Designing a minibinder against a BPL/LPL catalytic domain-containing protein

The surface covered by the binder in this study was made up of helices, short stretches of strand and several loops on a BPL/LPL catalytic domain-containing protein from Alphaproteobacteria. All structures were predicted and all outcomes inferred from them; nothing was measured.

Target sequence: MARPRKAPAATPKINAPREKKMSLSFATAQKIVTDAVETAGSQGVGVAVVVVDRGGRVVASARADGVGYINLDIAERKAVASANFGAPTLGVLEMAKGDAALYASVIGDASLSILPGGMPIMIEGQPAGAVGIAGGHYSQDHAIAETVVGRLAHD

Starting binder, 64 residues: MKIKLRMAKEEVEIDGKKYTVYYLLAEDEETGEATLNIIAVDKETLKIAGKRQLETLREDVELD

Here is the predicted structure of the unmutated complex.
């Protein structure tokens, strides 16, 4: 359904610093993928996990024993989407449901998936990349990602 | 961690081509830290044409 356009006076006004380049170390990415596989395993869920940097390039990945290979591809697409949109893929999906053009653009991009299970990685309050998880139910994938990333941001 | 999302969009034309530019504001509700993600979609092809990510604080962004 079309609604009256709600436009700011031009673009959102930003009163804060510009783009920052926060790098994600291999050691941190490795901890994330290991923690995610272990967390899922403790729940009886087999997952594939991919961590990407801010540019969407893979830093680390893991696939639990017996998990089908397609889940690595799906996990990567969720991570890339989360890194590009700066948000959990669950949230992006909910927003895209209300905007057909956004939804179509995401569905048409083979590098992205906004199915739940993607979560941004924040280090010292700054975006550093994202994690993607696939293999469980979408609600499990999202919850595991949120838990694992939440352990990093514990301050 | 609780992330709140808000979206705004506008139509722009650059060198005769039309785009929808989406502004996705992701706020950490506990700290007020936010990331503004700017995504340009080509209106004719519906392909993502550009992306930009800016760190900020929620209070420093005016978005309806």
């Amino acid at each position: 359904m079309a609604r009256p356009r709600k436009a700011p006076a031009a673009t959102p006004k930003i009163n804060a610093p510009r783009e920052k380049k926060m790098s994600l170390s291999f050691a941190t990415a490795q901890k994330i993928v290991t923690d995610a596989v272990e967390t899922a395993g403790s729940q009886g869920v087999g997952v594939a996990v991919v961590v990407v940097d801010r540019g969407g390039r893979v830093v680390a990945s893991a696939r639990a024993d017996g998990v089908g290979y397609i889940n690595l591809d799906i996990a990567e697409r969720k991570a890339v989407a989360s890194a590009n949109f700066g948000a959990p893929t669950l949230g992006v999906l909910e927003m895209a449901k209300g905007d057909a053009a956004l939804y179509a653009s995401v569905i048409g991009d083979a590098s992205l998936s906004i199915l739940p299970g993607g979560m941004p990685i924040m280090i010292e309050g700054q975006p550093a990349g994202a994690v993607g998880i696939a293999g469980g139910h979408y609600s499990q994938d999202h919850a595991i990602a949120e838990t694992v990333v939440g352990r990093l941001a514990h301050d | 961690m609780k992330i709140k999302l808000r979206m705004a969009k506008e139509e722009v034309e650059i060198d005769g081509k039309k785009y929808t530019v989406y502004y996705l504001l992701a706020e950490d509700e506990e700290t007020g830290e936010a990331t503004l993600n700017i995504i340009a979609v080509d209106k004719e092809t519906l392909k993502i044409a550009g992306k930009r990510q800016l760190e900020t604080l929620r209070e420093d962004v005016e978005l309806d």

Each mutant was made from and compared with the best design so far, called the parent. A mutant's changes were carried forward only if it became the new parent.

1. E10Y+V41S+Q53K altered strands 1, 3 and 4 of the starting binder, which had no reliable position on the target and thus no assignable contacts. The mutant scored below the parent. It could not be placed reliably either, so contacts offered no explanation.

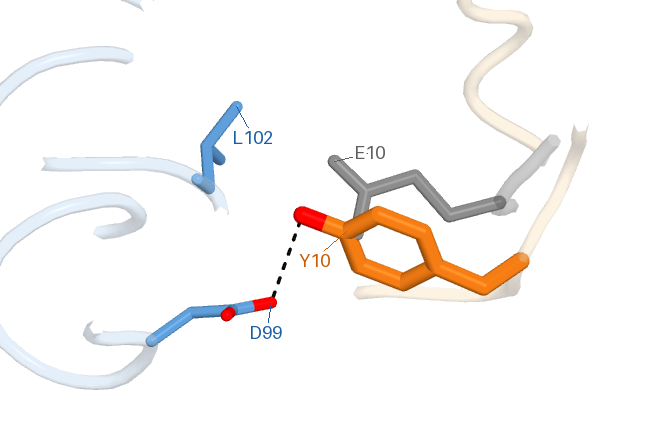
E10Y near target Asp99 and Leu102, with the parent overlaid on the mutant's pose, the old side chain gray, the new one orange and target residues blue. In every panel, a dashed line is a polar contact in that particular model; the description keeps to bonds found in a majority of the models.

2. I14V+L46G+R52E shortened two aliphatic side chains, in strand 1 and a loop, and reversed a charge in strand 4. The combination was predicted to be neutral. The binder's placement remained uncertain, and the parent was kept.

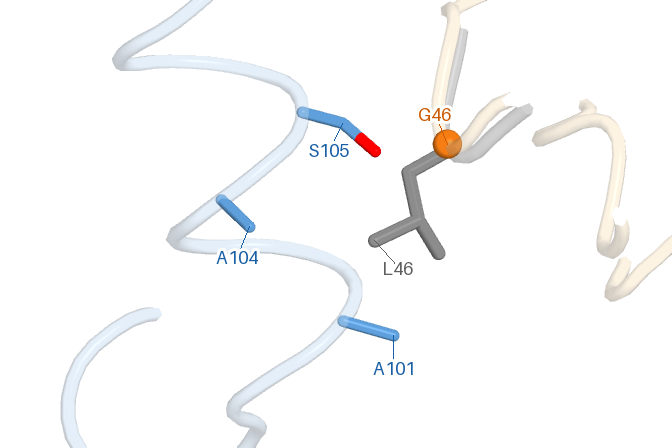
L46G beside target Ala101, Ala104 and Ser105.

3. D64E lengthened the binder's C-terminal side chain while preserving its charge. The mutant scored level with the parent, as might be expected of so conservative a change, and still lacked a defined binding mode.

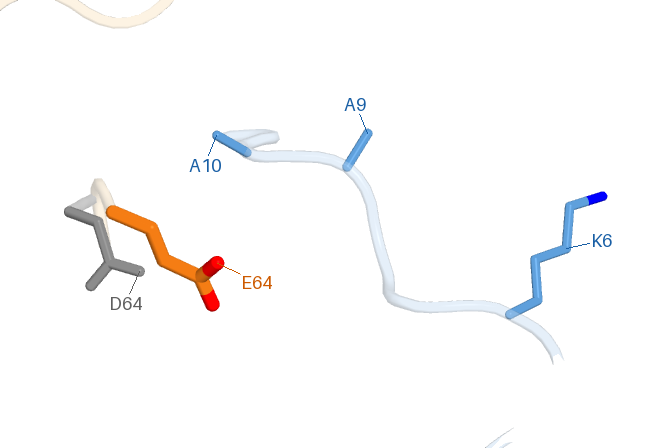
D64E with target Lys6, Ala9 and Ala10.

4. M7R replaced a strand 1 methionine, whose partners were unknown, with arginine. The modelled interaction became much stronger, and this mutant became the parent. The binder now had a well-defined position, with its Arg7 lying against target Met95 and Asp99 and hydrogen-bonding to the Met95 backbone. A long, positive hydrogen-bond donor probably suited a site offering both a backbone carbonyl and a nearby acid.

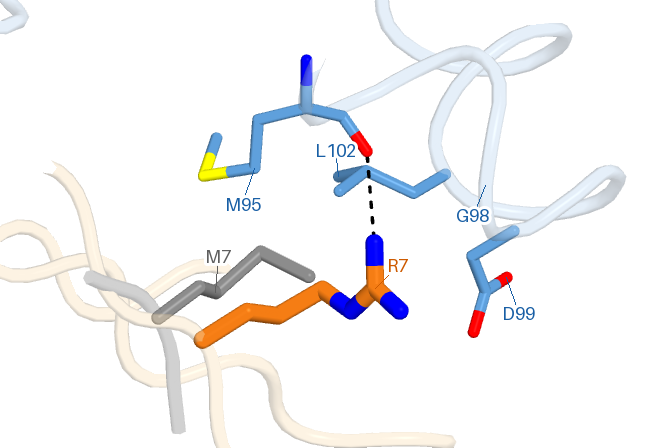
M7R with target Met95, Gly98, Asp99 and Leu102.

5. L57P put proline in strand 4, where the leucine had rested against target Arg18. The change was predicted to be very damaging. Proline still touched Arg18, and binder Glu55 reached target Pro127, but binder Thr35, Asn37 and Asp60 lost their respective interactions with target Phe85, Asn84 and Asn15. The leucine may have helped seat the surrounding sheet.

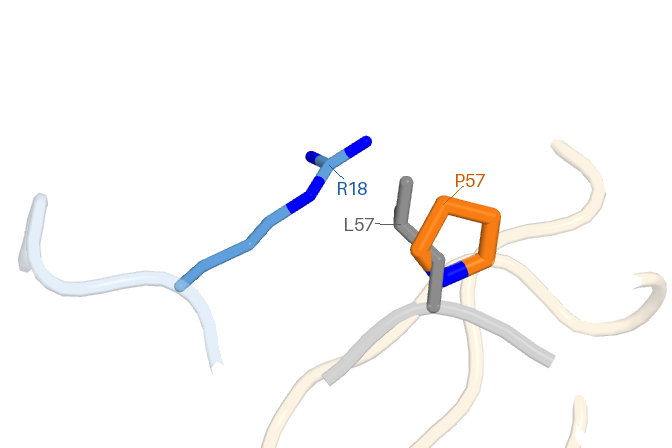
L57P beside target Arg18.

6. R7Y exchanged the arginine that contacted target Met95 and Asp99 for an aromatic residue. The mutant scored far below the parent and could no longer be placed with confidence. Tyrosine, like the original methionine, presumably could not supply arginine's combination of charge and hydrogen bonding.

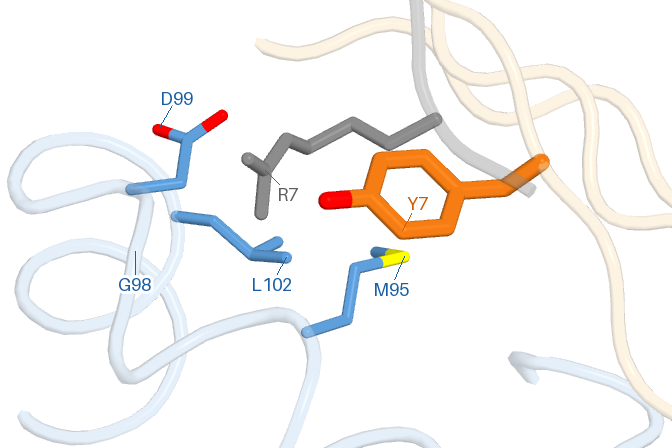
R7Y with target Met95, Gly98, Asp99 and Leu102.

7. L63V shortened a residue in the binder's tail that lay against target Pro12. This was expected to reduce affinity. Valine found no lasting partner, and the backbone hydrogen bonds from binder Asp60 and Glu62 to target Asn15 and Lys13 disappeared, as did the salt bridge from binder Glu33 to target Arg18. Leucine's reach probably helped hold the tail in place.

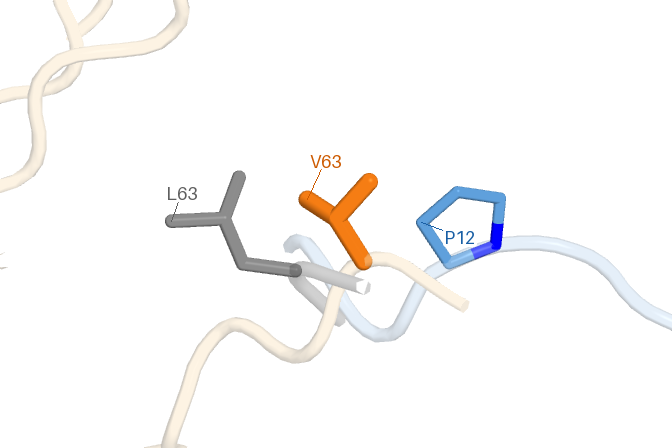
L63V beside target Pro12.

8. L24E introduced an acid in strand 2, where leucine had nestled among target Phe85, Met95 and Leu102. The modelled interaction became far weaker, with no dependable binding mode. The likely reason was the cost of stripping water from a carboxylate in a nonpolar patch.

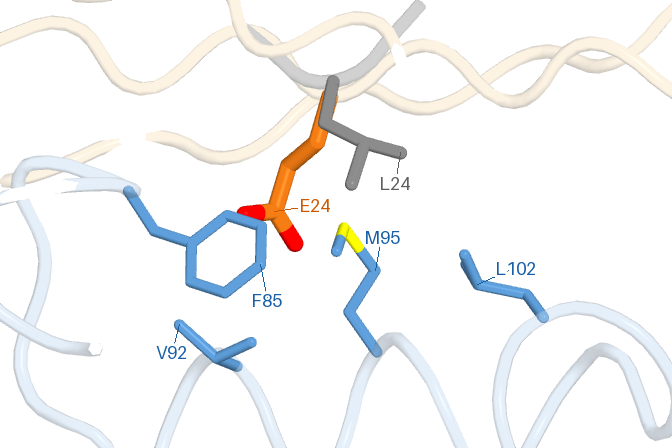
L24E overlaid on the parent's pose, with target Phe85, Val92, Met95 and Leu102.

9. K51Y replaced a strand 4 lysine that formed a salt bridge with target Asp109. The change was predicted to be harmful. Tyrosine lay against target Asn84 and Phe85, and the binder shifted: its Asn37 and Leu54 gained contacts, but its Met1 left target Met119 and Pro120, and its Ile3 left target Ala87. The gains apparently did not repay the lost charge pair and packing.

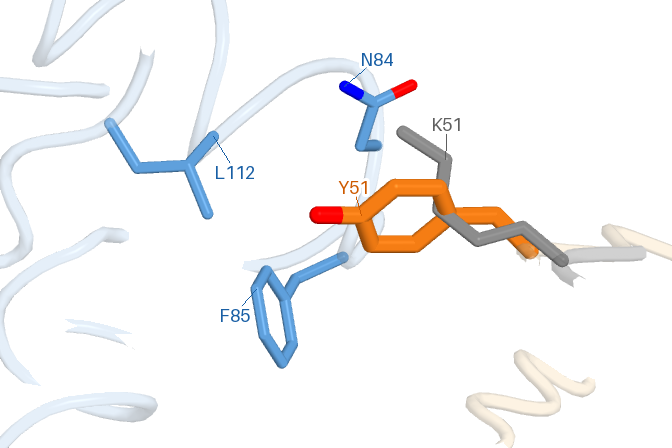
K51Y with target Asn84, Phe85 and Leu112, the parent overlaid on the mutant's pose.

10. L57E substituted an acid for the leucine beside target Arg18. The mutant scored well below the parent. No salt bridge or other stable contact formed at Glu57. As with proline, binder Thr35 and Asn37 lost interactions with target Phe85 and Asn84, and here binder Thr31 also left target Gly125, again suggesting that leucine positioned the sheet.

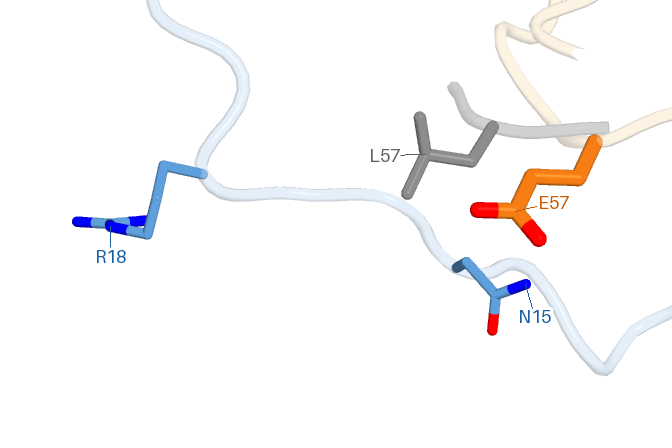
L57E with target Asn15 and Arg18.

11. M1I+R7L+L46H altered three contact sites: binder Met1 had touched target Met119, Pro120 and Met122, binder Arg7 target Met95 and Asp99, and binder Leu46 target Ala101. Together the changes were predicted to be highly damaging, and the binder's placement became uncertain. Losing Arg7 was a plausible cause, but its effect could not be separated from the others.

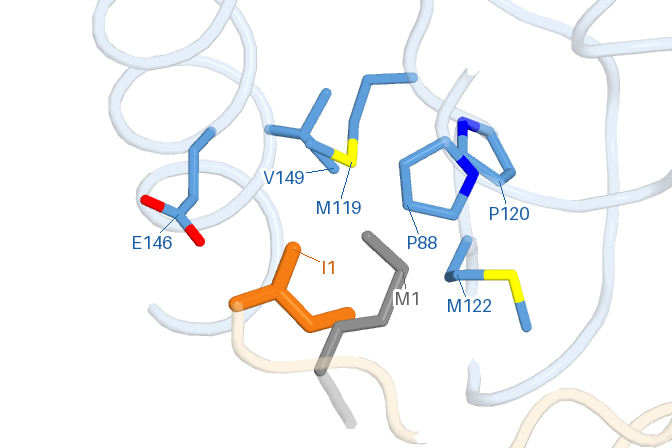
M1I with target residues including Pro88, Met119, Pro120 and Met122.

12. E10K reversed the charge of a strand 1 residue that only grazed target Thr11. It was predicted to be helpful, and the mutant became the parent. Lys10 formed a hydrogen bond to Thr11, which probably helped secure the target's N-terminal segment.

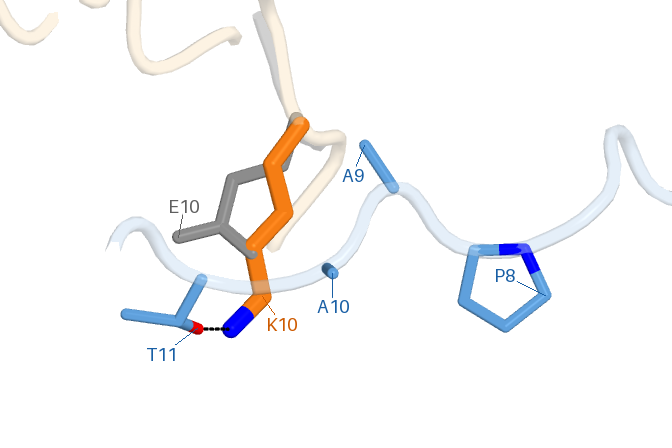
E10K with target Pro8, Ala9, Ala10 and Thr11.

13. E55D shortened a strand 4 acid that was paired with target Arg54. The change was predicted to be harmless but no improvement, so the parent stayed. Asp55 kept that salt bridge, added another to target Lys21 and bonded backbone to backbone with target Arg18. Binder Glu33 lost its hydrogen bond to target Gln126, perhaps offsetting these gains.

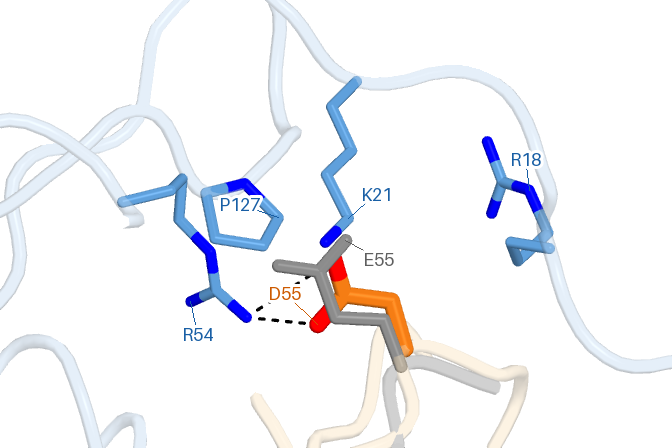
E55D with target Arg18, Lys21, Arg54 and Pro127.

14. Q53R+E55D+E62Q changed residues that had bonded, respectively, to the target's Asn84 backbone, Arg54 side chain and Lys13 backbone. The mutant scored above the parent and replaced it. Binder Arg53 lay along target Arg54 and Asn84 and hydrogen-bonded to the Arg54 backbone despite their like charges, while binder Asp55 and Gln62 kept the earlier interactions. The new Arg53 contacts may have contributed, with Asp55 easing the repulsion, but no single change could be credited.

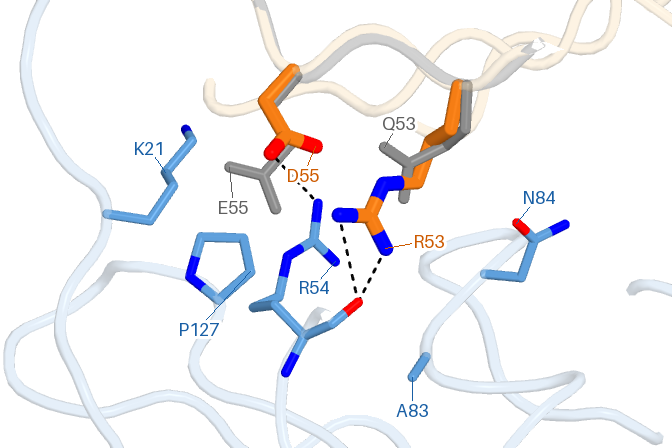
Q53R and E55D with target Lys21, Arg54, Ala83, Asn84 and Pro127.

15. R53Y placed a ring where the binder's arginine had met target Arg54 and Asn84. This was expected to reduce affinity sharply, and no reliable complex emerged. The site had accepted glutamine and arginine, so it probably favored a flexible polar side chain able to reach the target backbone.

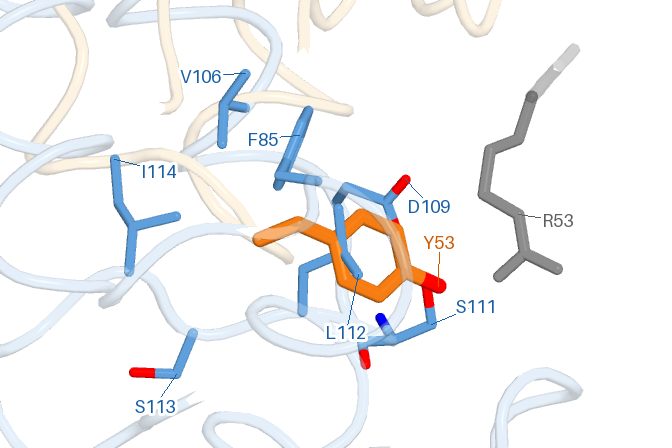
R53Y overlaid on the parent's pose, with target residues including Phe85, Asp109, Ser111 and Leu112.

16. T56P replaced a strand 4 threonine that brushed target Pro17. The modelled interaction weakened. Proline made only glancing contact with target Arg54, while binder Asp60 and Leu63 lost their packing against target Asn15 and Pro12. Its constrained backbone may have redirected the tail.

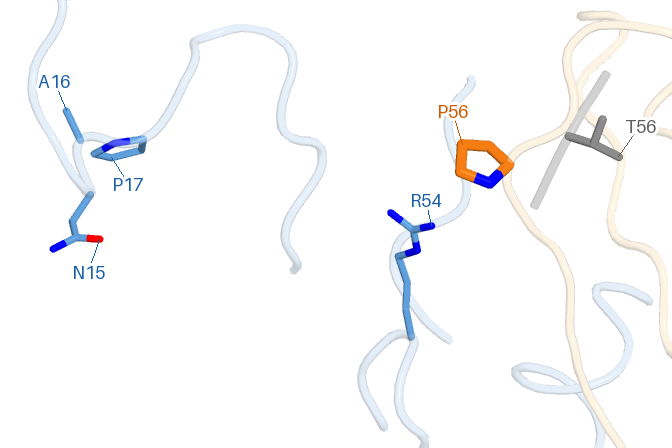
T56P with target Asn15, Ala16, Pro17 and Arg54.

17. L5D put an acid in strand 1, where leucine had sat against target Ala87, Gly91, Val92 and Met95. Predicted to be severely harmful, the change left the binder without a settled position. A short, charged side chain presumably could not cover this hydrophobic surface.

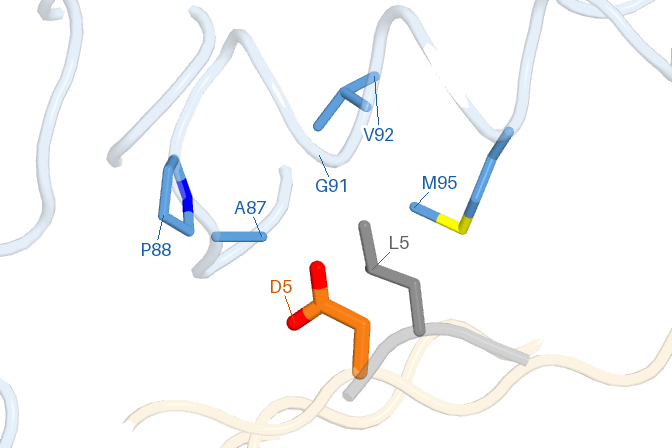
L5D with target Ala87, Pro88, Gly91, Val92 and Met95.

18. L54V trimmed a strand 4 leucine that was in marginal contact with target Ile14. It was predicted to be tolerated, without gain, and was not kept. Valine rested against target Pro17, apparently trading one small nonpolar contact for another.

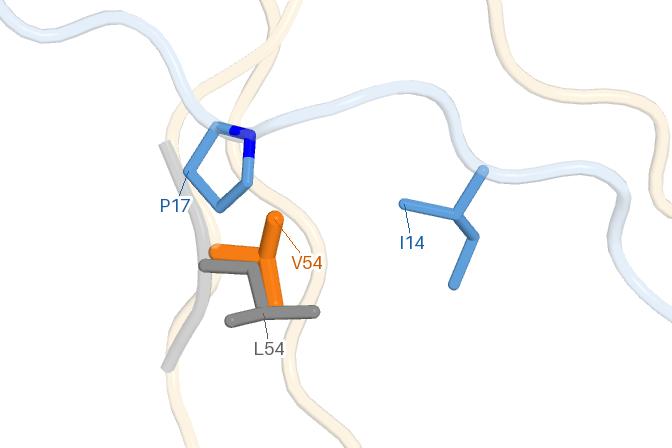
L54V with target Ile14 and Pro17.

The best design was mutant 14, which carried M7R+E10K+Q53R+E55D+E62Q. It scored far above the starting binder, and its interface was predicted with confidence.

Final binder: MKIKLRRAKKEVEIDGKKYTVYYLLAEDEETGEATLNIIAVDKETLKIAGKRRLDTLREDVQLD

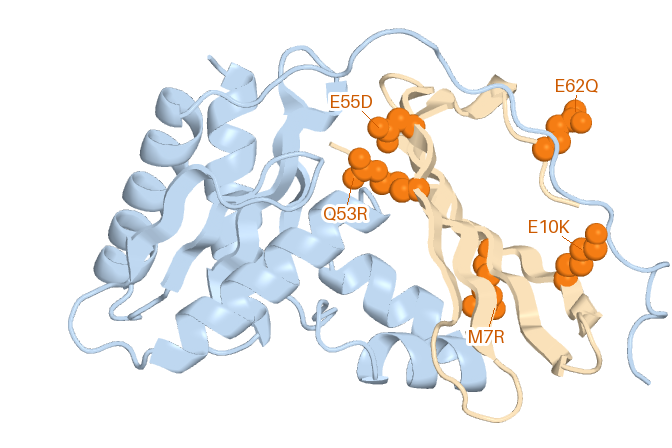
The final complex, with the target pale blue, the binder pale orange and the side chains that differ from the start as orange spheres.

Against this target, the predictions favored a hydrophobic center with polar contacts around it. Binder Leu5 and Leu24 covered the patch formed by target Phe85, Val92, Met95 and Leu102. At its edge, arginine was preferred at binder position 7, where it bonded to the target's Met95 backbone; introducing it was enough to give a defined modelled complex. Lysines at binder positions 10 and 51 suited target Thr11 and Asp109. Near target Arg54, the favored arrangement was a flexible hydrogen-bond donor at binder position 53 and an acid of either length at 55. Binder Leu57 and Leu63 appeared to support contacts well beyond their own.

The predictions disfavored acids at binder positions 5, 24 and 57, tyrosine at 7, 51 and 53, proline at 56 and 57, and the shorter valine at 63. New local contacts did not guarantee a better prediction, so each change had to be judged by its effect on the whole interface.